Shaping a nanobody against a Mucoraceae protein

The target is a ribosomal protein/NADH dehydrogenase domain-containing protein from Mucoraceae, possibly a single domain of it.

Target sequence: MSAFKSQLKGLKELRLQFCQTSPSSSGLRDFVAKNYVDIKKVNPELPILVREASGVEARAFARFDKGIERKVSLNNASAQDIENALAQLVKSA

The site spans strand residues Arg59 and Arg70 to Ser73, a loop from Leu74 to Ala77, helix residues Asp81, Ala85, Gln88 and Leu89, and loop residue Ser92.

Starting nanobody: EVQLVESGGGLVQPGGSLTLSCAASGFDYNIDLMAWYRQAPGKKRELVAGITFIGNTNYADSVKGRFTISRDNAKNSVYLQMNSLRAEDTAVYYCAASDDIDAEDEDDYEYWGQGTLVTVSS

In silico complex, binder last:
Amino acid sequence: MSAFKSQLKGLKELRLQFCQTSPSSSGLRDFVAKNYVDIKKVNPELPILVREASGVEARAFARFDKGIERKVSLNNASAQDIENALAQLVKSA
Amino acid sequence: EVQLVESGGGLVQPGGSLTLSCAASGFDYNIDLMAWYRQAPGKKRELVAGITFIGNTNYADSVKGRFTISRDNAKNSVYLQMNSLRAEDTAVYYCAASDDIDAEDEDDYEYWGQGTLVTVSS
Repeated sequence: MSAFKSQLKGLKELRLQFCQTSPSSSGLRDFVAKNYVDIKKVNPELPILVREASGVEARAFARFDKGIERKVSLNNASAQDIENALAQLVKSA
Repeated sequence: EVQLVESGGGLVQPGGSLTLSCAASGFDYNIDLMAWYRQAPGKKRELVAGITFIGNTNYADSVKGRFTISRDNAKNSVYLQMNSLRAEDTAVYYCAASDDIDAEDEDDYEYWGQGTLVTVSS
């Protein structure tokens, strides 16, 4: 299990947004399909919202205490890029 | 306090090279969008290059093939490698950053450095 999955402490909500079909979202689509269950196992109380919509860019949104929200672009991201970006989002609180 | 500090400017001959650096401090995280802008005397400030946290880049047409933007997320720093410099590259170069990944114009960038002067002259 990748250590990044236990590094999501401090988040109140994680939202993952991508297009159902676009090539620029394929990394995030594949990442979610492969890793969602394991992330939930390690973080059972973290709401993880997976939102598919036509034409949207691949993005992650993290919500923290006091209503603070940060976002990151994941267009054309590799799995490693996504892991690094999610870990960085947690640090931004 | 949030700060962007540029370095690496100087005098260089045409055809020469310089590397500009920008260190970001006052952030507990890496800002997603970082960019280099430049302003020549009497001209508007213009985008030179931009880079996202995951490494997606874009360049002004006038510098494509000659300049390379990169970042080191561990150091919270962004760099501009400038090769094949020309007199028209003479300008003050500014590091800029935005928490808004949708930033498109210079007015959308929240954070700016003080600038570093690059002079390309024989």

Numbering is sequential along each chain. All structures and binding effects here are computed, not measured. Each trial alters the template, the best nanobody so far. Initially this is the starting design, which has no reliable docking position.

Problem 1. What does arginine in place of Ile101, in CDR3, do?

Solution. Predicted affinity decreases, so Ile101 stays. Neither version docks reliably, leaving no contacts to explain the difference.

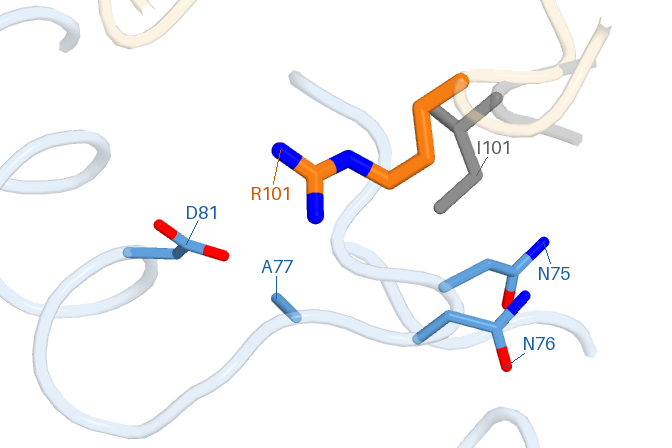
Arginine (orange) in place of Ile101 (gray), with target Asn75, Asn76, Ala77 and Asp81 (blue) and the old binder laid onto the new pose. Only one of the repeated predictions is pictured each time, with dashes for its possible hydrogen bonds; the description keeps to bonds found in a majority of the models.

Problem 2. How does isoleucine in place of Asn30, in CDR1, fare?

Solution. Predicted affinity is far higher, and Ile30 enters the template. The previously unsettled nanobody now takes a definite position, with Ile30 against target Val72, Gln88 and Leu89. A branched hydrocarbon probably suits this largely nonpolar patch between strand and helix better than a polar amide does.

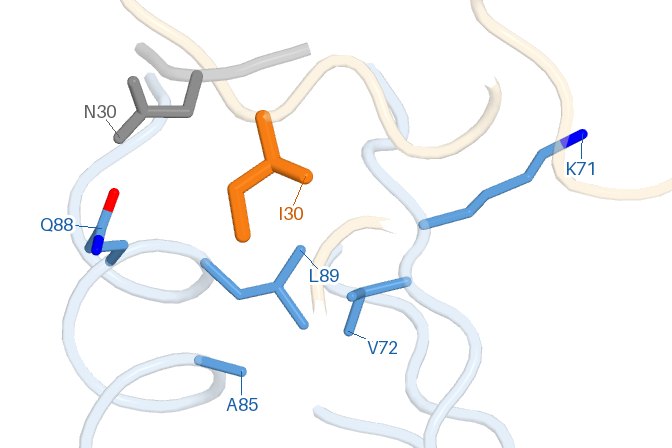
Isoleucine in place of Asn30, with target Val72, Ala85, Gln88 and Leu89.

Problem 3. What follows from tyrosine in place of Ile54, in CDR2?

Solution. The substitution is predicted to be very harmful and is dropped. Ile54 rests on target Leu74 and Ala77, whereas the variant cannot be placed with confidence. The ring may be too bulky for this loop surface.

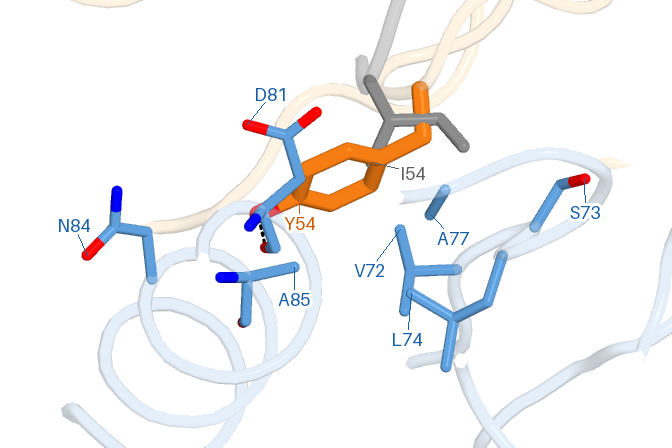
Tyrosine in place of Ile54, with target Leu74, Ala77 and Asp81.

Problem 4. What about phenylalanine in place of Tyr29, in CDR1, together with valine in place of Ile54?

Solution. Predicted affinity is about the same, and neither is adopted. Phe29 keeps the contact with target Arg70 and adds Ser92, while Val54 still meets target Leu74 and Ala77. The binder's Ile30 backbone gains a hydrogen bond to target Ser92, and its Asp99 a salt bridge to target Arg70, without evident net benefit. Both substitutions preserve side-chain character, which may explain the tolerance.

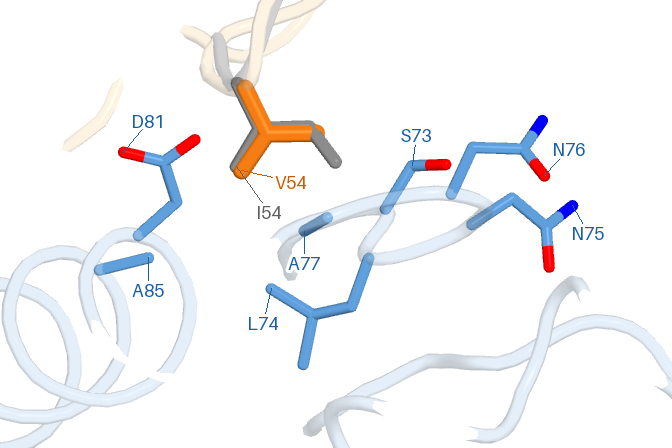
Valine in place of Ile54, with target Leu74, Asn75 and Ala77.

Problem 5. How does arginine in place of Ile54 compare?

Solution. Predicted affinity is far lower, and Ile54 remains. Docking becomes uncertain, plausibly because a long, charged side chain is a poor partner for target Leu74 and Ala77.

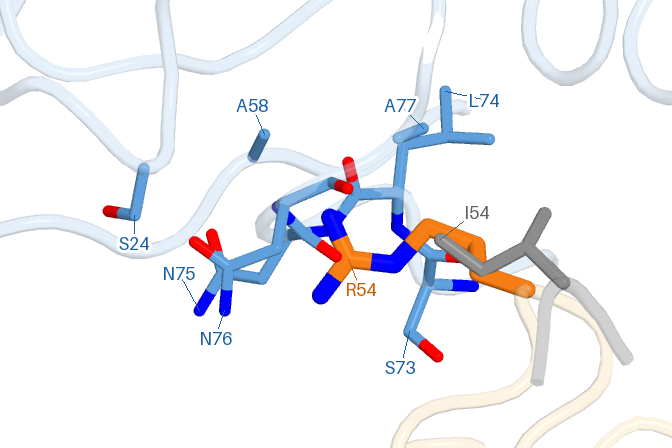
Arginine in place of Ile54, overlaid on the earlier pose, with target Leu74 and Ala77.

Problem 6. What happens with glutamate in place of Tyr29?

Solution. Predicted affinity decreases sharply, so Tyr29 stays. Its ring lies against target Arg70, while the variant finds no dependable position. Glutamate could in principle pair with arginine, but a broad aromatic surface seems to matter more here.

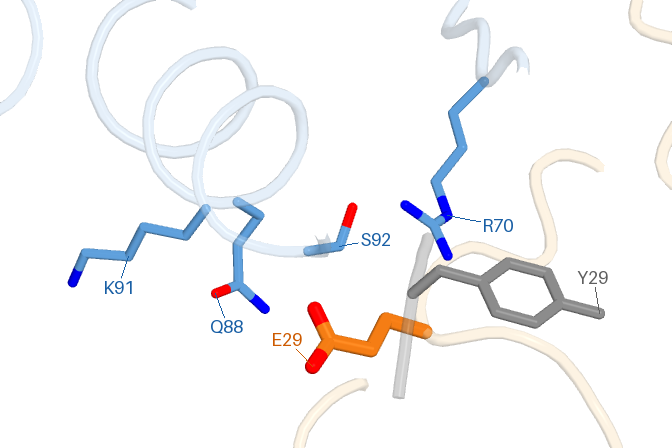
Glutamate in place of Tyr29, with target Arg70, Lys91 and Ser92.

Problem 7. What comes of tyrosine in place of Phe53, in CDR2, plus leucine in place of Ile101?

Solution. Predicted affinity increases, and both join the template. Tyr53 retains contact with target Val72 and Ala85 but not Gln88. Leu101 retains target Arg59, Lys71 and Val72 but not Phe61. Binder Asp100 also loses its salt bridge to target Lys71. These losses do not explain the gain, and neither substitution can be credited alone.

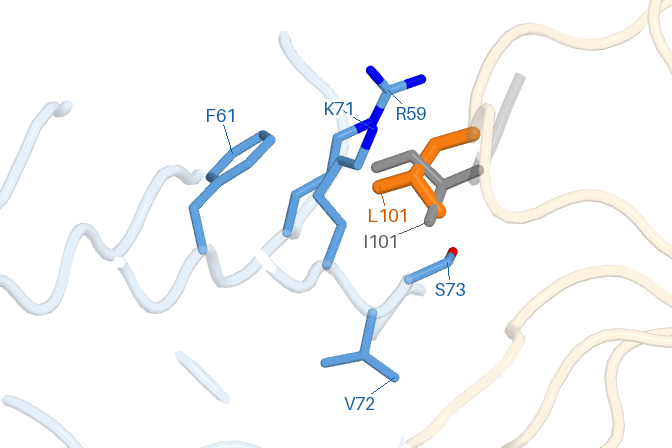
Leucine in place of Ile101, with target Arg59, Phe61, Lys71 and Val72.

Problem 8. What does phenylalanine in place of Asp32, in CDR1, do?

Solution. It is predicted to be very harmful and is discarded. Asp32 fits against target Val72 and Ser73 and hydrogen-bonds to the Ser73 backbone. Phenylalanine's ring cannot make that bond and may crowd the strand, and no convincing complex emerges.

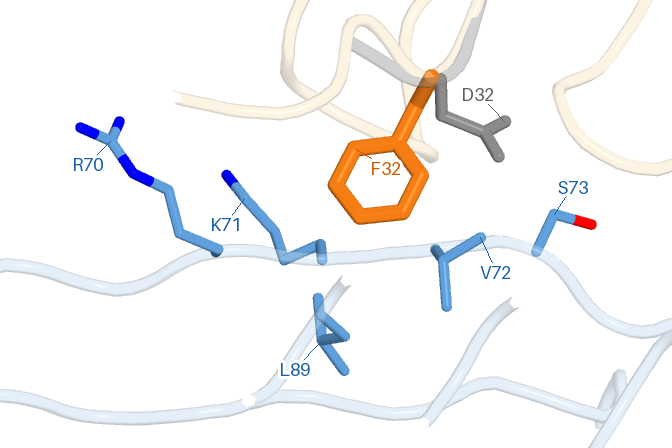
Phenylalanine in place of Asp32, overlaid on the earlier pose, with target Val72 and Ser73.

Problem 9. How do threonine in place of Asp28, in CDR1, and lysine in place of Tyr53 fare together?

Solution. Predicted affinity is much lower, and the template stands. Asp28 only grazes target Gln88 and Ser92, while Tyr53 covers target Val72 and Ala85. The variant has no reliable placement. Putting a charge on that nonpolar pair is a plausible cause, but the two effects cannot be separated.

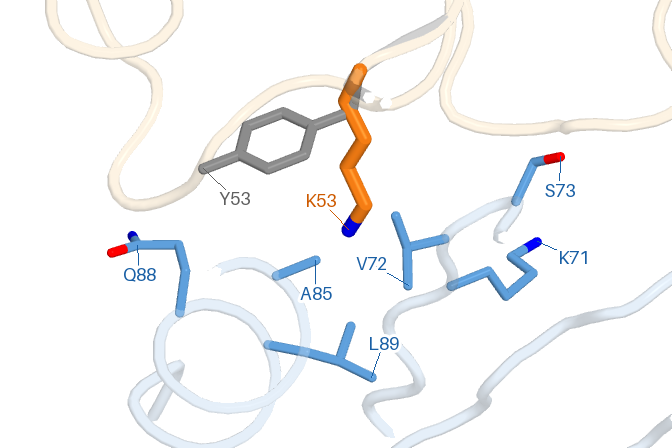
Lysine in place of Tyr53, overlaid on the earlier pose, with target Val72 and Ala85.

Problem 10. What about asparagine in place of Asp32?

Solution. Predicted affinity decreases, so Asp32 is kept. Asn32 preserves the hydrogen bond but loses the close fit against target Val72 and Ser73. Binder Asp100 regains its salt bridge to target Lys71, while binder Asp102 approaches the likewise negative target Glu57. Looser packing and repulsion may outweigh the bridge.

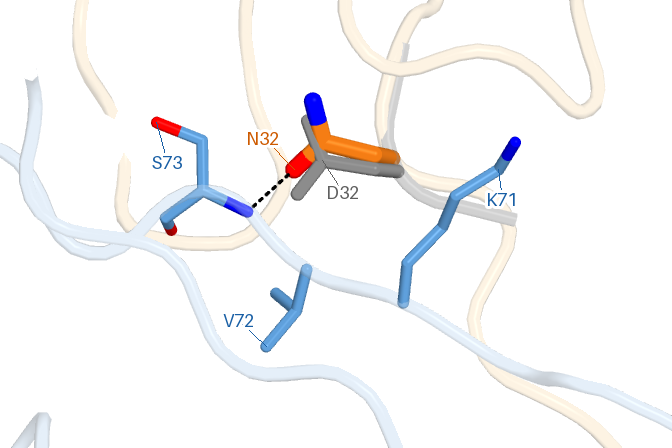
Asparagine in place of Asp32, with target Lys71, Val72 and Ser73.

Problem 11. What follows from isoleucine in place of Leu33, in CDR1?

Solution. The substitution is predicted to be harmless but brings no clear gain, so Leu33 stays. Neither side chain touches the target consistently, which probably explains the indifference.

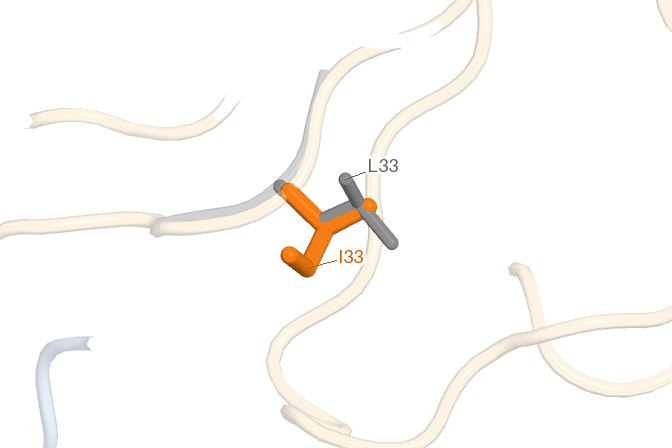
Isoleucine in place of Leu33, with no target residue near enough to draw.

Problem 12. How does tyrosine in place of Leu101 compare?

Solution. Predicted affinity is far lower, and Leu101 remains. Of leucine's target partners, Arg59, Lys71 and Val72, tyrosine keeps only Lys71. Binder Asp32 also loses its packing against target Ser73, suggesting that the larger ring disturbs the neighboring fit.

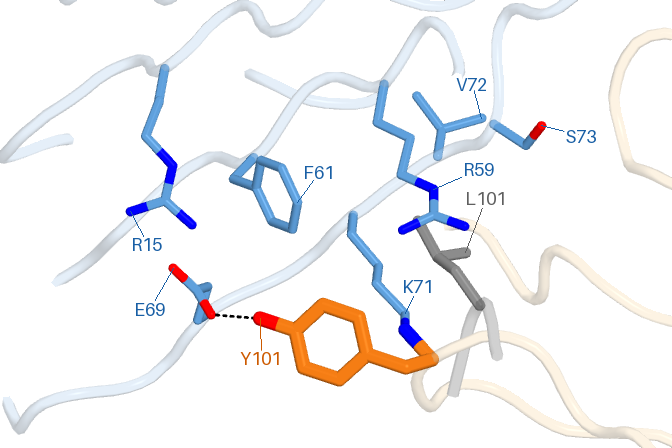
Tyrosine in place of Leu101, with target Arg59, Lys71 and Val72.

Problem 13. What happens with glutamate in place of Asp32 and, in CDR3, threonine in place of Ser98?

Solution. Together they are predicted to be very harmful, and neither is kept. Glu32 still touches target Ser73 and bonds to its backbone but loses Val72, while binder Leu101 gains target Phe61. Position 98 makes no lasting contact in either form. Glutamate's extra length may be responsible, though an indirect effect of Thr98 remains possible.

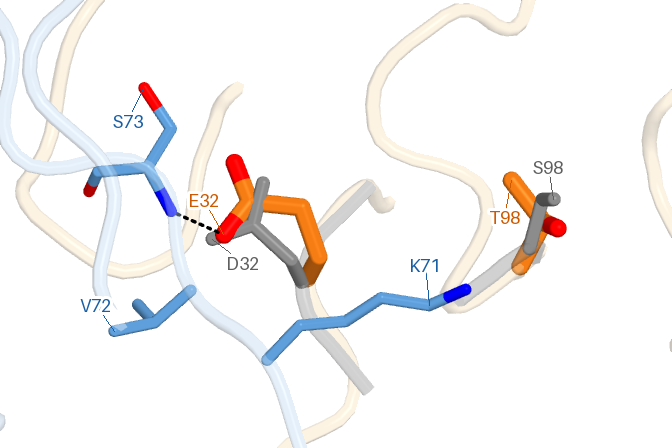
Glutamate in place of Asp32 and threonine in place of Ser98, with target Lys71, Val72 and Ser73.

Problem 14. What does glutamine in place of Tyr29 do?

Solution. Predicted affinity is lower, so Tyr29 is retained. Where tyrosine leans on target Arg70, glutamine merely brushes it and Glu69. Binder Leu101 adds target Phe61, apparently too little to make up for the missing ring.

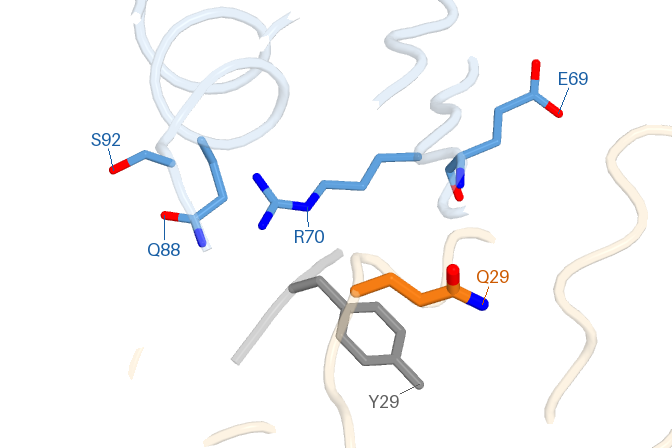
Glutamine in place of Tyr29, with target Glu69 and Arg70.

Problem 15. What comes of histidine in place of Ile54 with tyrosine in place of Asn56, both in CDR2?

Solution. Predicted affinity decreases greatly, and both are dropped. In the template, Ile54 meets target Leu74 and Ala77, and Asn56 hydrogen-bonds to the backbone of target Asn75. The variant's position is uncertain, and either ring could be disrupting the hold on this loop.

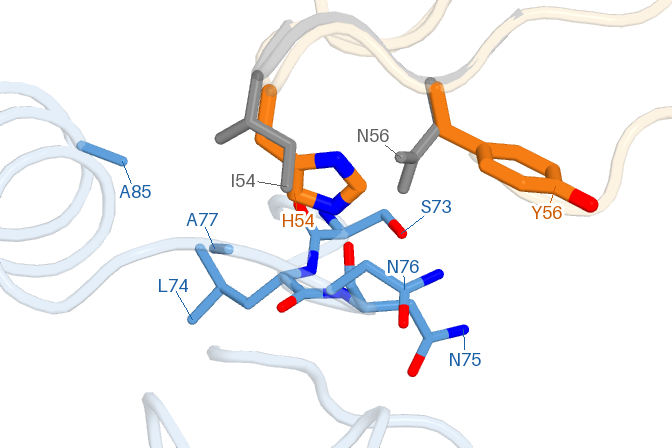
Histidine in place of Ile54 and tyrosine in place of Asn56, overlaid on the earlier pose, with target Leu74, Asn75 and Ala77.

Problem 16. How does leucine in place of Asp32 fare?

Solution. Predicted affinity is much lower, leaving the template unchanged. No dependable docking remains. Leucine resembles aspartate in shape, so its side chain's inability to hydrogen-bond to the target Ser73 backbone probably contributes.

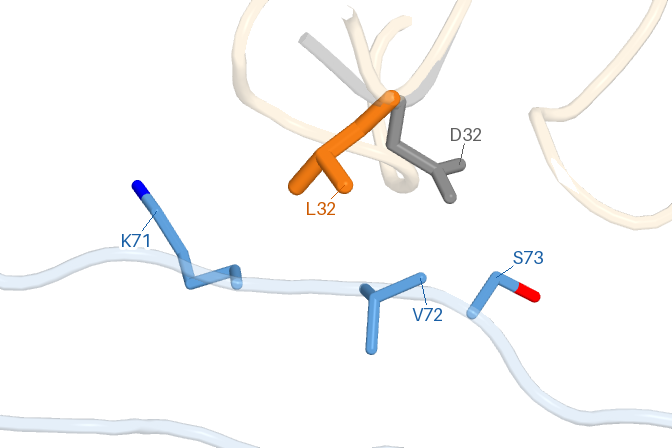
Leucine in place of Asp32, overlaid on the earlier pose, with target Val72 and Ser73.

Problem 17. What about histidine in place of Leu101?

Solution. It is predicted to be very harmful, and Leu101 stays. On the target, histidine keeps Arg59, adds Ser73 and hydrogen-bonds to Glu57, but gives up Lys71 and Val72. Binder Asp100 gains packing and a salt bridge with target Lys71, yet binder Asp102 nears the like charge of target Glu57, and binder Asp32 loses packing against target Ser73. The new polar contacts seem a poor exchange for leucine's nonpolar fit.

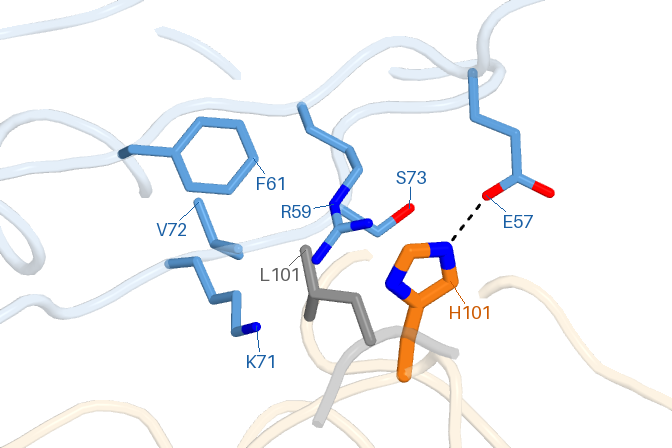
Histidine in place of Leu101, with target Glu57, Arg59, Lys71 and Ser73.

The best design overall comes from trial 7 and carries Ile30, Tyr53 and Leu101. Its interface is confidently modelled, and its predicted affinity is far higher than the starting design's.

Final nanobody: EVQLVESGGGLVQPGGSLTLSCAASGFDYIIDLMAWYRQAPGKKRELVAGITYIGNTNYADSVKGRFTISRDNAKNSVYLQMNSLRAEDTAVYYCAASDDLDAEDEDDYEYWGQGTLVTVSS

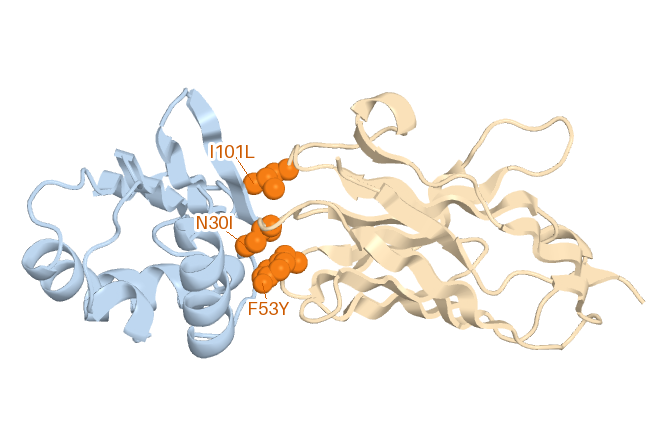
The final complex, with the target pale blue, the binder pale orange and side chains that differ from the start as orange spheres.

The predictions favor a binder that covers target Val72 and its surroundings with well-fitted nonpolar groups. Ile30, lying between target strand and helix, gives the clearest gain. Position 29 suits an aromatic ring against target Arg70, and position 54 a compact aliphatic side chain against target Leu74 and Ala77. Tyr53, over target Val72 and Ala85, and Leu101, against target Arg59, Lys71 and Val72, are favored as a pair.

Among polar contacts, aspartate is preferred at binder position 32, where it combines close packing with a hydrogen bond to the target Ser73 backbone. The model also shows binder Asn56 bonding to the target Asn75 backbone, the binder Asp99 backbone bonding to target Lys71, and binder Asp102 forming a salt bridge with target Arg59, though no trial isolates these.

The predictions disfavor flexible polar side chains at binder position 29, longer or nonpolar ones and even asparagine at 32, bulk or charge at 54, polar rings at 101, and possibly charge at 53. An added hydrogen bond or salt bridge does not appear to repay lost packing at this site.